User: The target is the BREX-3 system P-loop-containing protein BrxF from Thermoanaerobacterium.

Target sequence: MLLCENIRDALAILSNEYHKLIIVLTQLDDKAEAVEKISNKYAYDVLNVNLRLSEKLISVPISERWIYVDEYFKKLLNDYKTDVIVLNNIEILFEPHLKVDPLRLLKSVSRYRKIIAIWTGNYTDGVLTYAEPSHPEYRRYKNDDLDFIMVCSNCI

Starting binder: GYERRKKVVLKVAREVLRENQNFSGHSVERILTFGEDIIDNSEGLTPEEIEELAEAVLRQVVKEAQ

Predicted starting complex, target first:
Amino acid sequence: MLLCENIRDALAILSNEYHKLIIVLTQLDDKAEAVEKISNKYAYDVLNVNLRLSEKLISVPISERWIYVDEYFKKLLNDYKTDVIVLNNIEILFEPHLKVDPLRLLKSVSRYRKIIAIWTGNYTDGVLTYAEPSHPEYRRYKNDDLDFIMVCSNCI
Amino acid sequence: GYERRKKVVLKVAREVLRENQNFSGHSVERILTFGEDIIDNSEGLTPEEIEELAEAVLRQVVKEAQ
Repeated sequence: MLLCENIRDALAILSNEYHKLIIVLTQLDDKAEAVEKISNKYAYDVLNVNLRLSEKLISVPISERWIYVDEYFKKLLNDYKTDVIVLNNIEILFEPHLKVDPLRLLKSVSRYRKIIAIWTGNYTDGVLTYAEPSHPEYRRYKNDDLDFIMVCSNCI
Repeated sequence: GYERRKKVVLKVAREVLRENQNFSGHSVERILTFGEDIIDNSEGLTPEEIEELAEAVLRQVVKEAQ
């Protein structure tokens, strides 16, 4: 994992990475400001994942949604035209009923598309987390999982 | 028909999902599931009645997620 001091440095090396993924690590209170700074400075499209994936899944029965998540998510990316896509509001990907590993999905699409993902979570002692251990959506990632660039939101 | 009702419910669901940025994945799924139920069970209602129903139900789902 490459921890960059700011988004500009991360973007400068992004095209050379195997996973063209920048995780912007935020706290909930800082998220809106971080997204606005990135989108204003670079004019990148922002995909509201909760909203846009919901539009595709609402007519799919809850027991069947897991079948379509990977396909629908990948198709959504085709609707966005800027060189880099900003993925905001990614919480739906953590729902256990959808049966996807959120980070693995992000890394997969970032092989061929430049992605900034706004991640509300923590990075402590080499471990990236989402949610808290008692929460059904809790995820932790370490070591070989962390093959991407990270920027903290206070360094945007 | 179904597509008309879906369009009305999605209008409200989009507003709800845009207005609140502090959701868990489960809360988003609940919005979808209640939305689906409204689409399936609102045959015979006018678009205005469907919109009022969706507003009442989906905003309550958001309130409970707080």

Expert: Every structure and every effect on binding discussed here is a computed prediction, not a measurement.

User: What does Y2T do? In the binder's first helix, Y2 only grazes target S59.

Expert: Predicted affinity falls sharply, so the parent sequence keeps Y2. T2 has no steady target contact, and binder Q21 loses its backbone hydrogen bond to target K31. These changes hardly explain so large a drop.

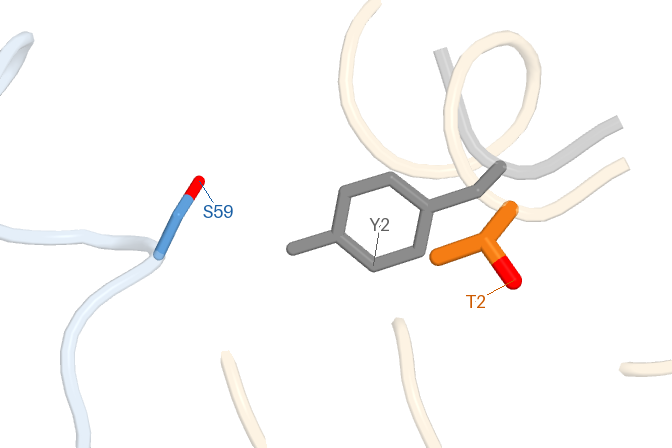
Y2T beside target S59, with the old side chain gray, the new one orange and target residues blue. These views use one predicted model apiece and draw its polar contacts as dashes; the text follows the consensus of the predictions, so the two can differ.

User: And E29Y, in the second helix? E29 touches target I62, E95 and H97, hydrogen bonding to the last.

Expert: Computed binding goes up, and Y29 joins the parent sequence. It lies against target R65, E95, H97 and L98, while binder H26 gains a hydrogen bond to target E95 and binder L32 reaches target L57. Tyrosine probably helps by covering more surface and removing a negative charge beside E95.

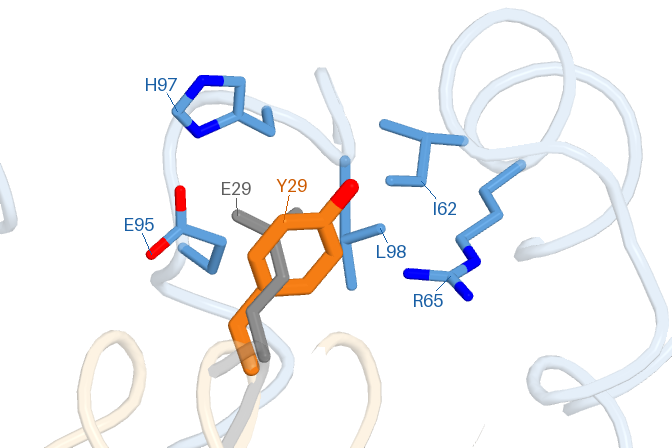
E29Y with target I62, R65, E95, H97 and L98.

User: What about F23L, at a loop residue that skims target E91?

Expert: This edit is predicted to boost binding and is carried forward. L23 also just skims E91, though binder Y29 now reaches target I62. The local contacts offer no clear explanation.

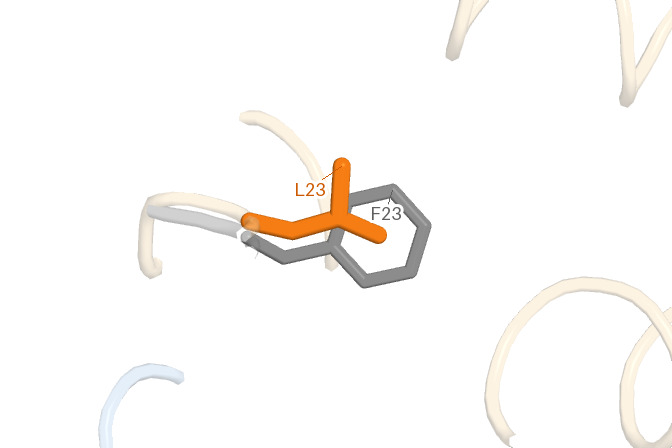
F23L, with no target residue near enough to draw.

User: Y29 now meets target I62, R65, E95, H97 and L98. How does Y29S fare?

Expert: Predicted affinity is far lower, so tyrosine stays. Serine reaches only E95, with a hydrogen bond, and binder Q21 and G25 lose hydrogen bonds to the target. It seems too small to replace the ring's broad contact.

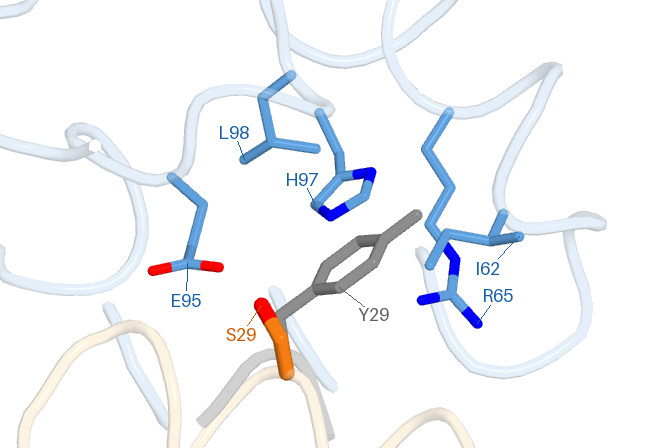
Y29S with target I62, R65, E95, H97 and L98.

User: In the first helix, K6 touches and hydrogen bonds to target S59. What happens with K6Q?

Expert: Computed binding goes down, and K6 is retained. Glutamine only brushes target I58 and S59, suggesting that the hydrogen bond needs lysine's longer reach.

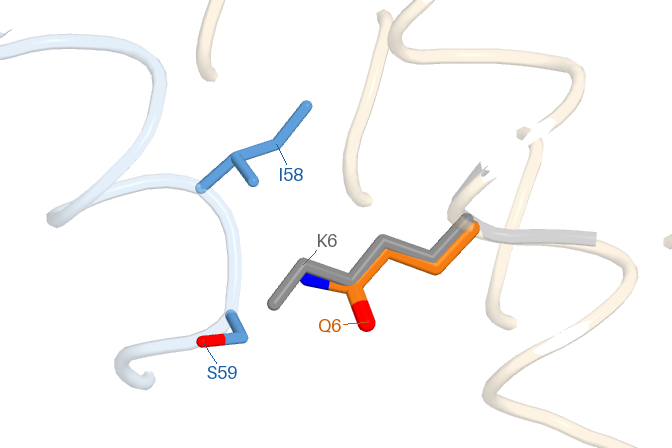
K6Q with target I58 and S59.

User: And R14N? Along that helix, R14 rests on target L51 and forms a salt bridge with target E55.

Expert: Predicted affinity decreases, so R14 stays. Asparagine still touches both, but a hydrogen bond replaces the salt bridge. A neutral amide is probably a weaker partner for the acidic E55.

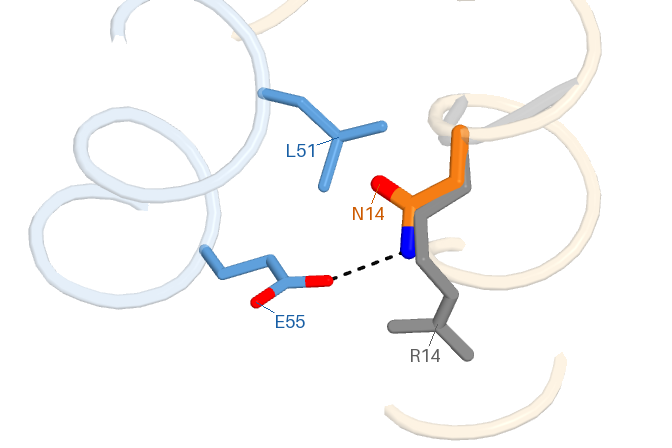
R14N with target L51 and E55.

User: One turn later, R18 leans on target L51. What does R18M do?

Expert: Predicted affinity is about the same, and the parent sequence stands. Methionine keeps the L51 contact, which suggests that a nonpolar stretch of side chain serves here, with or without a charge.

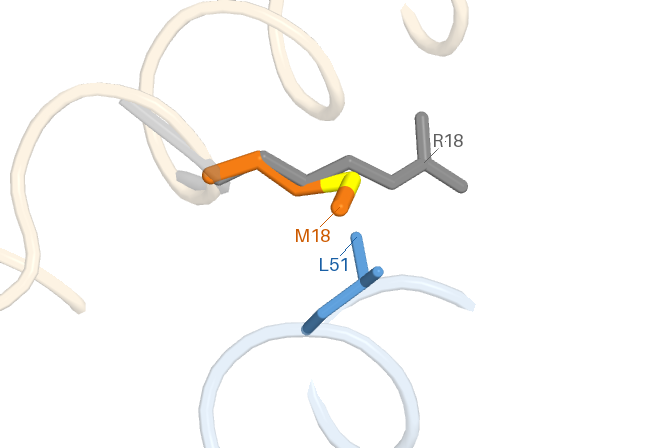
R18M with target L51.

User: In the second helix, E36 forms a salt bridge with target R65. What about E36A?

Expert: Predicted affinity rises, and A36 enters the parent sequence. Alanine scarcely reaches target I58 and R65, while binder Y29 gains a hydrogen bond to R65 and leaves target I62. Removing the glutamate may free R65 to pair with the tyrosine, so a salt bridge is not always worth keeping.

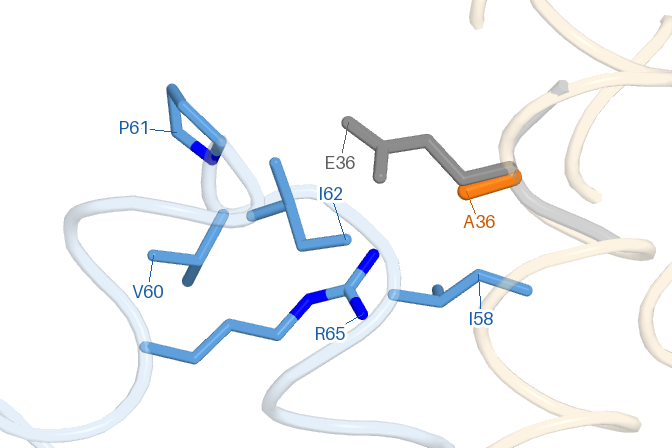
E36A with target I58, V60, P61, I62 and R65.

User: How does L10H fare? In the first helix, L10 sits against target E55 and I58.

Expert: It is predicted to diminish binding and is not kept. Histidine holds only I58, and binder R14 fits less closely against target E55. A polar ring probably suits this spot less well than leucine's hydrophobic branch.

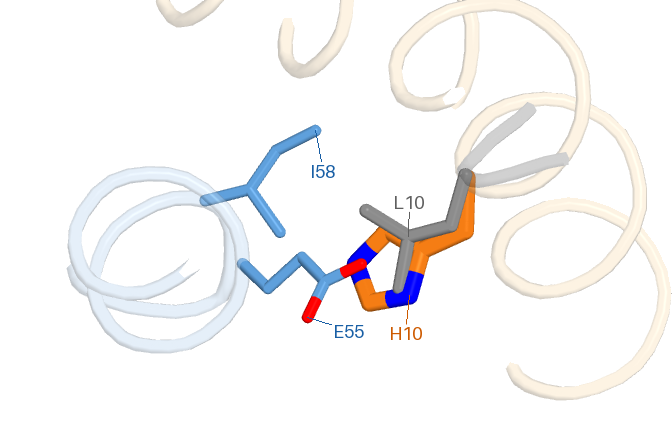
L10H with target E55 and I58.

User: And L32F, where the second helix meets target S54, L57, I58 and R65?

Expert: Computed binding hardly moves, so L32 remains. Phenylalanine keeps only S54 and I58, and some contacts elsewhere drop away, while binder Y29 regains target I62. The larger hydrophobic side chain appears tolerated, without benefit.

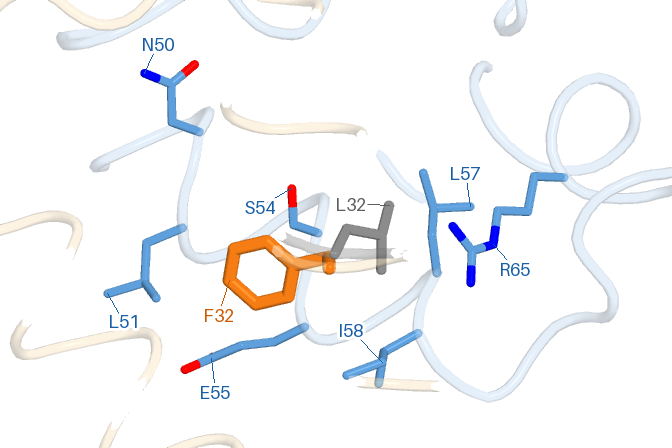
L32F with target residues including S54, L57, I58 and R65.

User: What does Y29K do? Y29 hydrogen bonds to target R65 and also contacts target E95, H97 and L98.

Expert: Predicted affinity falls steeply, and Y29 stays. Lysine makes a salt bridge with E95 but loses the other partners, and binder Y2, H26 and T33 lose hydrogen bonds to the target. A complementary charge apparently cannot replace the ring's coverage.

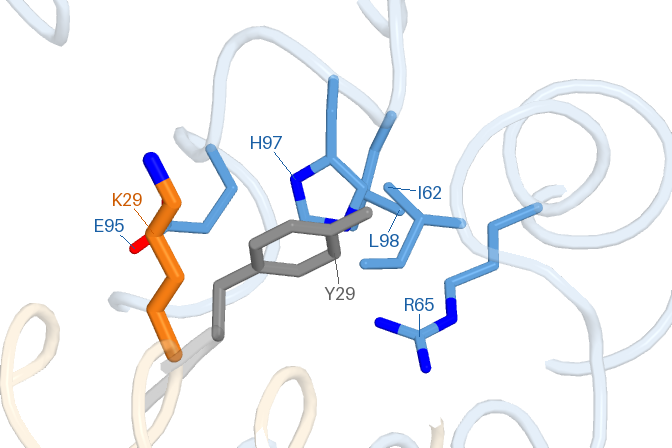
Y29K with target I62, R65, E95, H97 and L98.

User: Early in the second helix, H26 hydrogen bonds to target E95 and makes a backbone hydrogen bond to target E137. What about H26S?

Expert: Predicted affinity holds level, and H26 is retained. Serine keeps the backbone bond and trades the E95 hydrogen bond for one to E137, plausibly an even exchange.

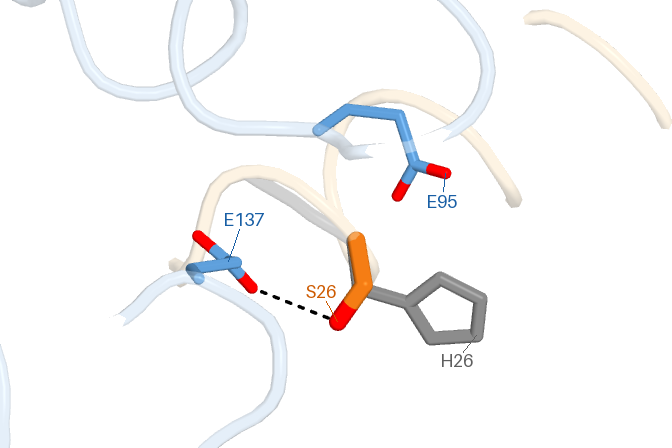
H26S with target E95 and E137.

User: Further along, T33 hydrogen bonds to target R65. How does T33N compare?

Expert: Computed binding is essentially unchanged, so T33 stays. Asparagine makes the same bond and seems an adequate substitute. Elsewhere, binder Y29 loses its hydrogen bond to R65, while binder Q21 engages target N89 more closely.

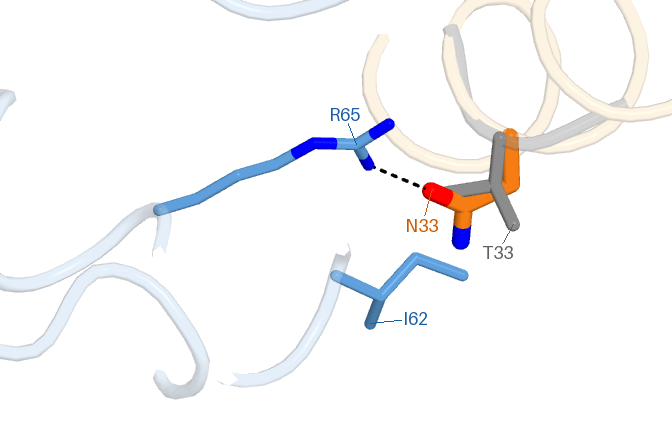
T33N with target I62 and R65.

User: And T46S, at a loop position with no steady target contact?

Expert: Predicted affinity barely shifts, and the edit is not carried forward. Serine also makes no lasting contact, which likely explains the result.

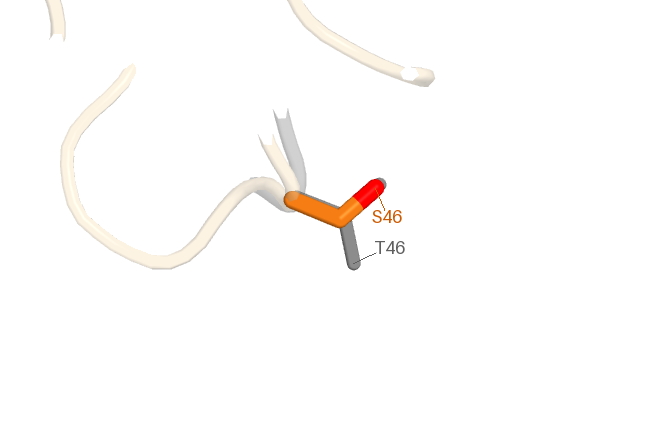
T46S, with no target residue near enough to draw.

User: What does H26E do, given the histidine's bonds to target E95 and E137?

Expert: Computed binding stays about level, leaving the parent sequence as it is. Glutamate loses the E95 bond and puts a like charge near E137, yet the backbone bond survives. Together with the serine trial, this suggests that the backbone matters more here than the side chain.

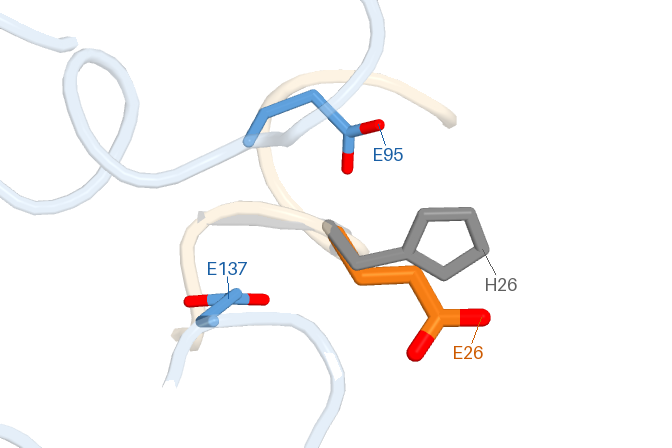
H26E with target E95 and E137.

User: In the same helix, V28 nestles against target N50 and I92. What about V28L?

Expert: Predicted affinity decreases greatly, so valine stays. Leucine keeps both partners and adds target E91, but binder R14, R18 and Q21 lose contacts with target E55, L51 and K31, respectively. The extra bulk may lever neighboring parts of the binder away from the target.

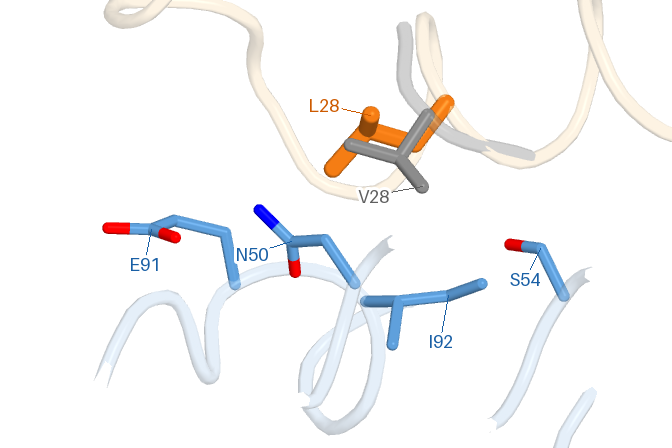
V28L with target N50, S54, E91 and I92.

User: And L10Y, replacing the leucine against target E55 and I58?

Expert: Computed binding goes down, and L10 remains. Tyrosine leaves I58, touches target L51 and E55, and hydrogen bonds to the L51 backbone. Binder R14 loses its salt bridge with E55, and binder L17 loses L51, so the ring probably costs its neighbors more than it adds.

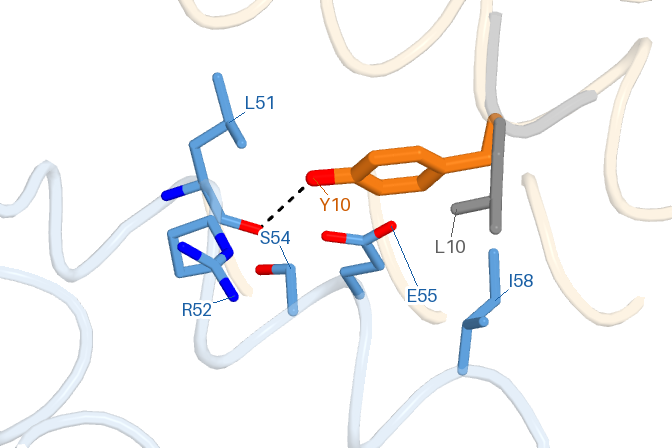
L10Y with target L51, R52, S54, E55 and I58.

User: Loop residue G44 has no steady partner on the target. What does G44D do?

Expert: Predicted affinity is much the same, and G44 stays. Aspartate finds no partner either, so its charge is presumably too remote to matter.

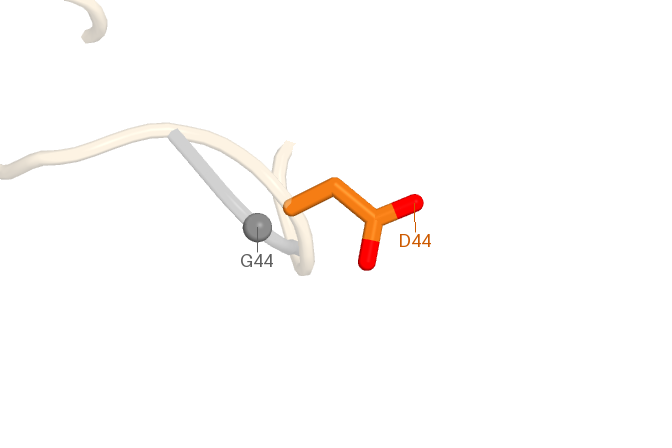
G44D, with no target residue near enough to draw.

User: What about L23I, at the loop leucine that grazes target E91?

Expert: Computed binding shows no real change, so L23 is kept. Isoleucine grazes E91 too, and the similarly sized side chains seem interchangeable here.

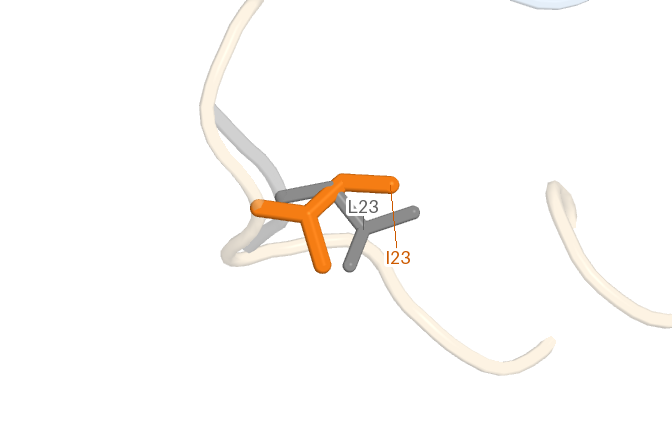
L23I, with no target residue near enough to draw.

User: Which design is best overall?

Expert: The one carrying F23L, E29Y and E36A, whose predicted affinity is far higher than the starting binder's, with a confidently modelled interface.

Final binder: GYERRKKVVLKVAREVLRENQNLSGHSVYRILTFGADIIDNSEGLTPEEIEELAEAVLRQVVKEAQ

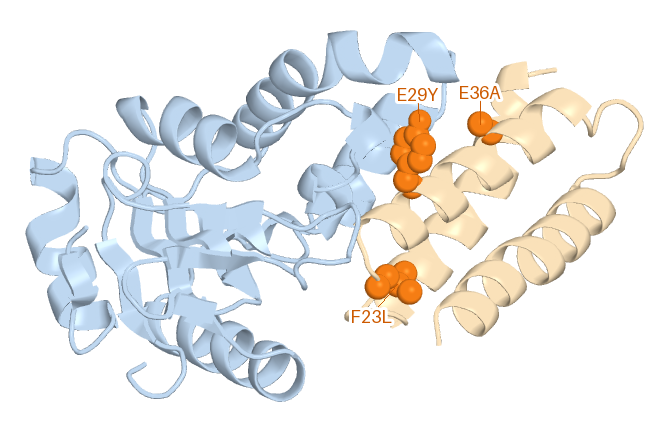
The final complex, with the target pale blue, the binder pale orange and side chains that differ from the start as orange spheres.

User: What does this target want from a binder?

Expert: The predictions favor tyrosine at binder position 29, spanning target R65, E95, H97 and L98, and a compact valine at 28 against target N50 and I92. Nearby, they prefer alanine to glutamate at 36 and accept leucine or phenylalanine at 32. In the first helix, they favor leucine at 10 against target I58, arginine at 14 for target E55, and lysine at 6 for target S59. Tyrosine at 2 and leucine or isoleucine at 23 are also favored, for less clear reasons.

Binder positions 18, 26, 33, 44 and 46 tolerate the edits tried. The predictions argue most strongly against serine or lysine at 29, leucine at 28 and threonine at 2, and also against rings at 10 or neutral amides at 6 and 14.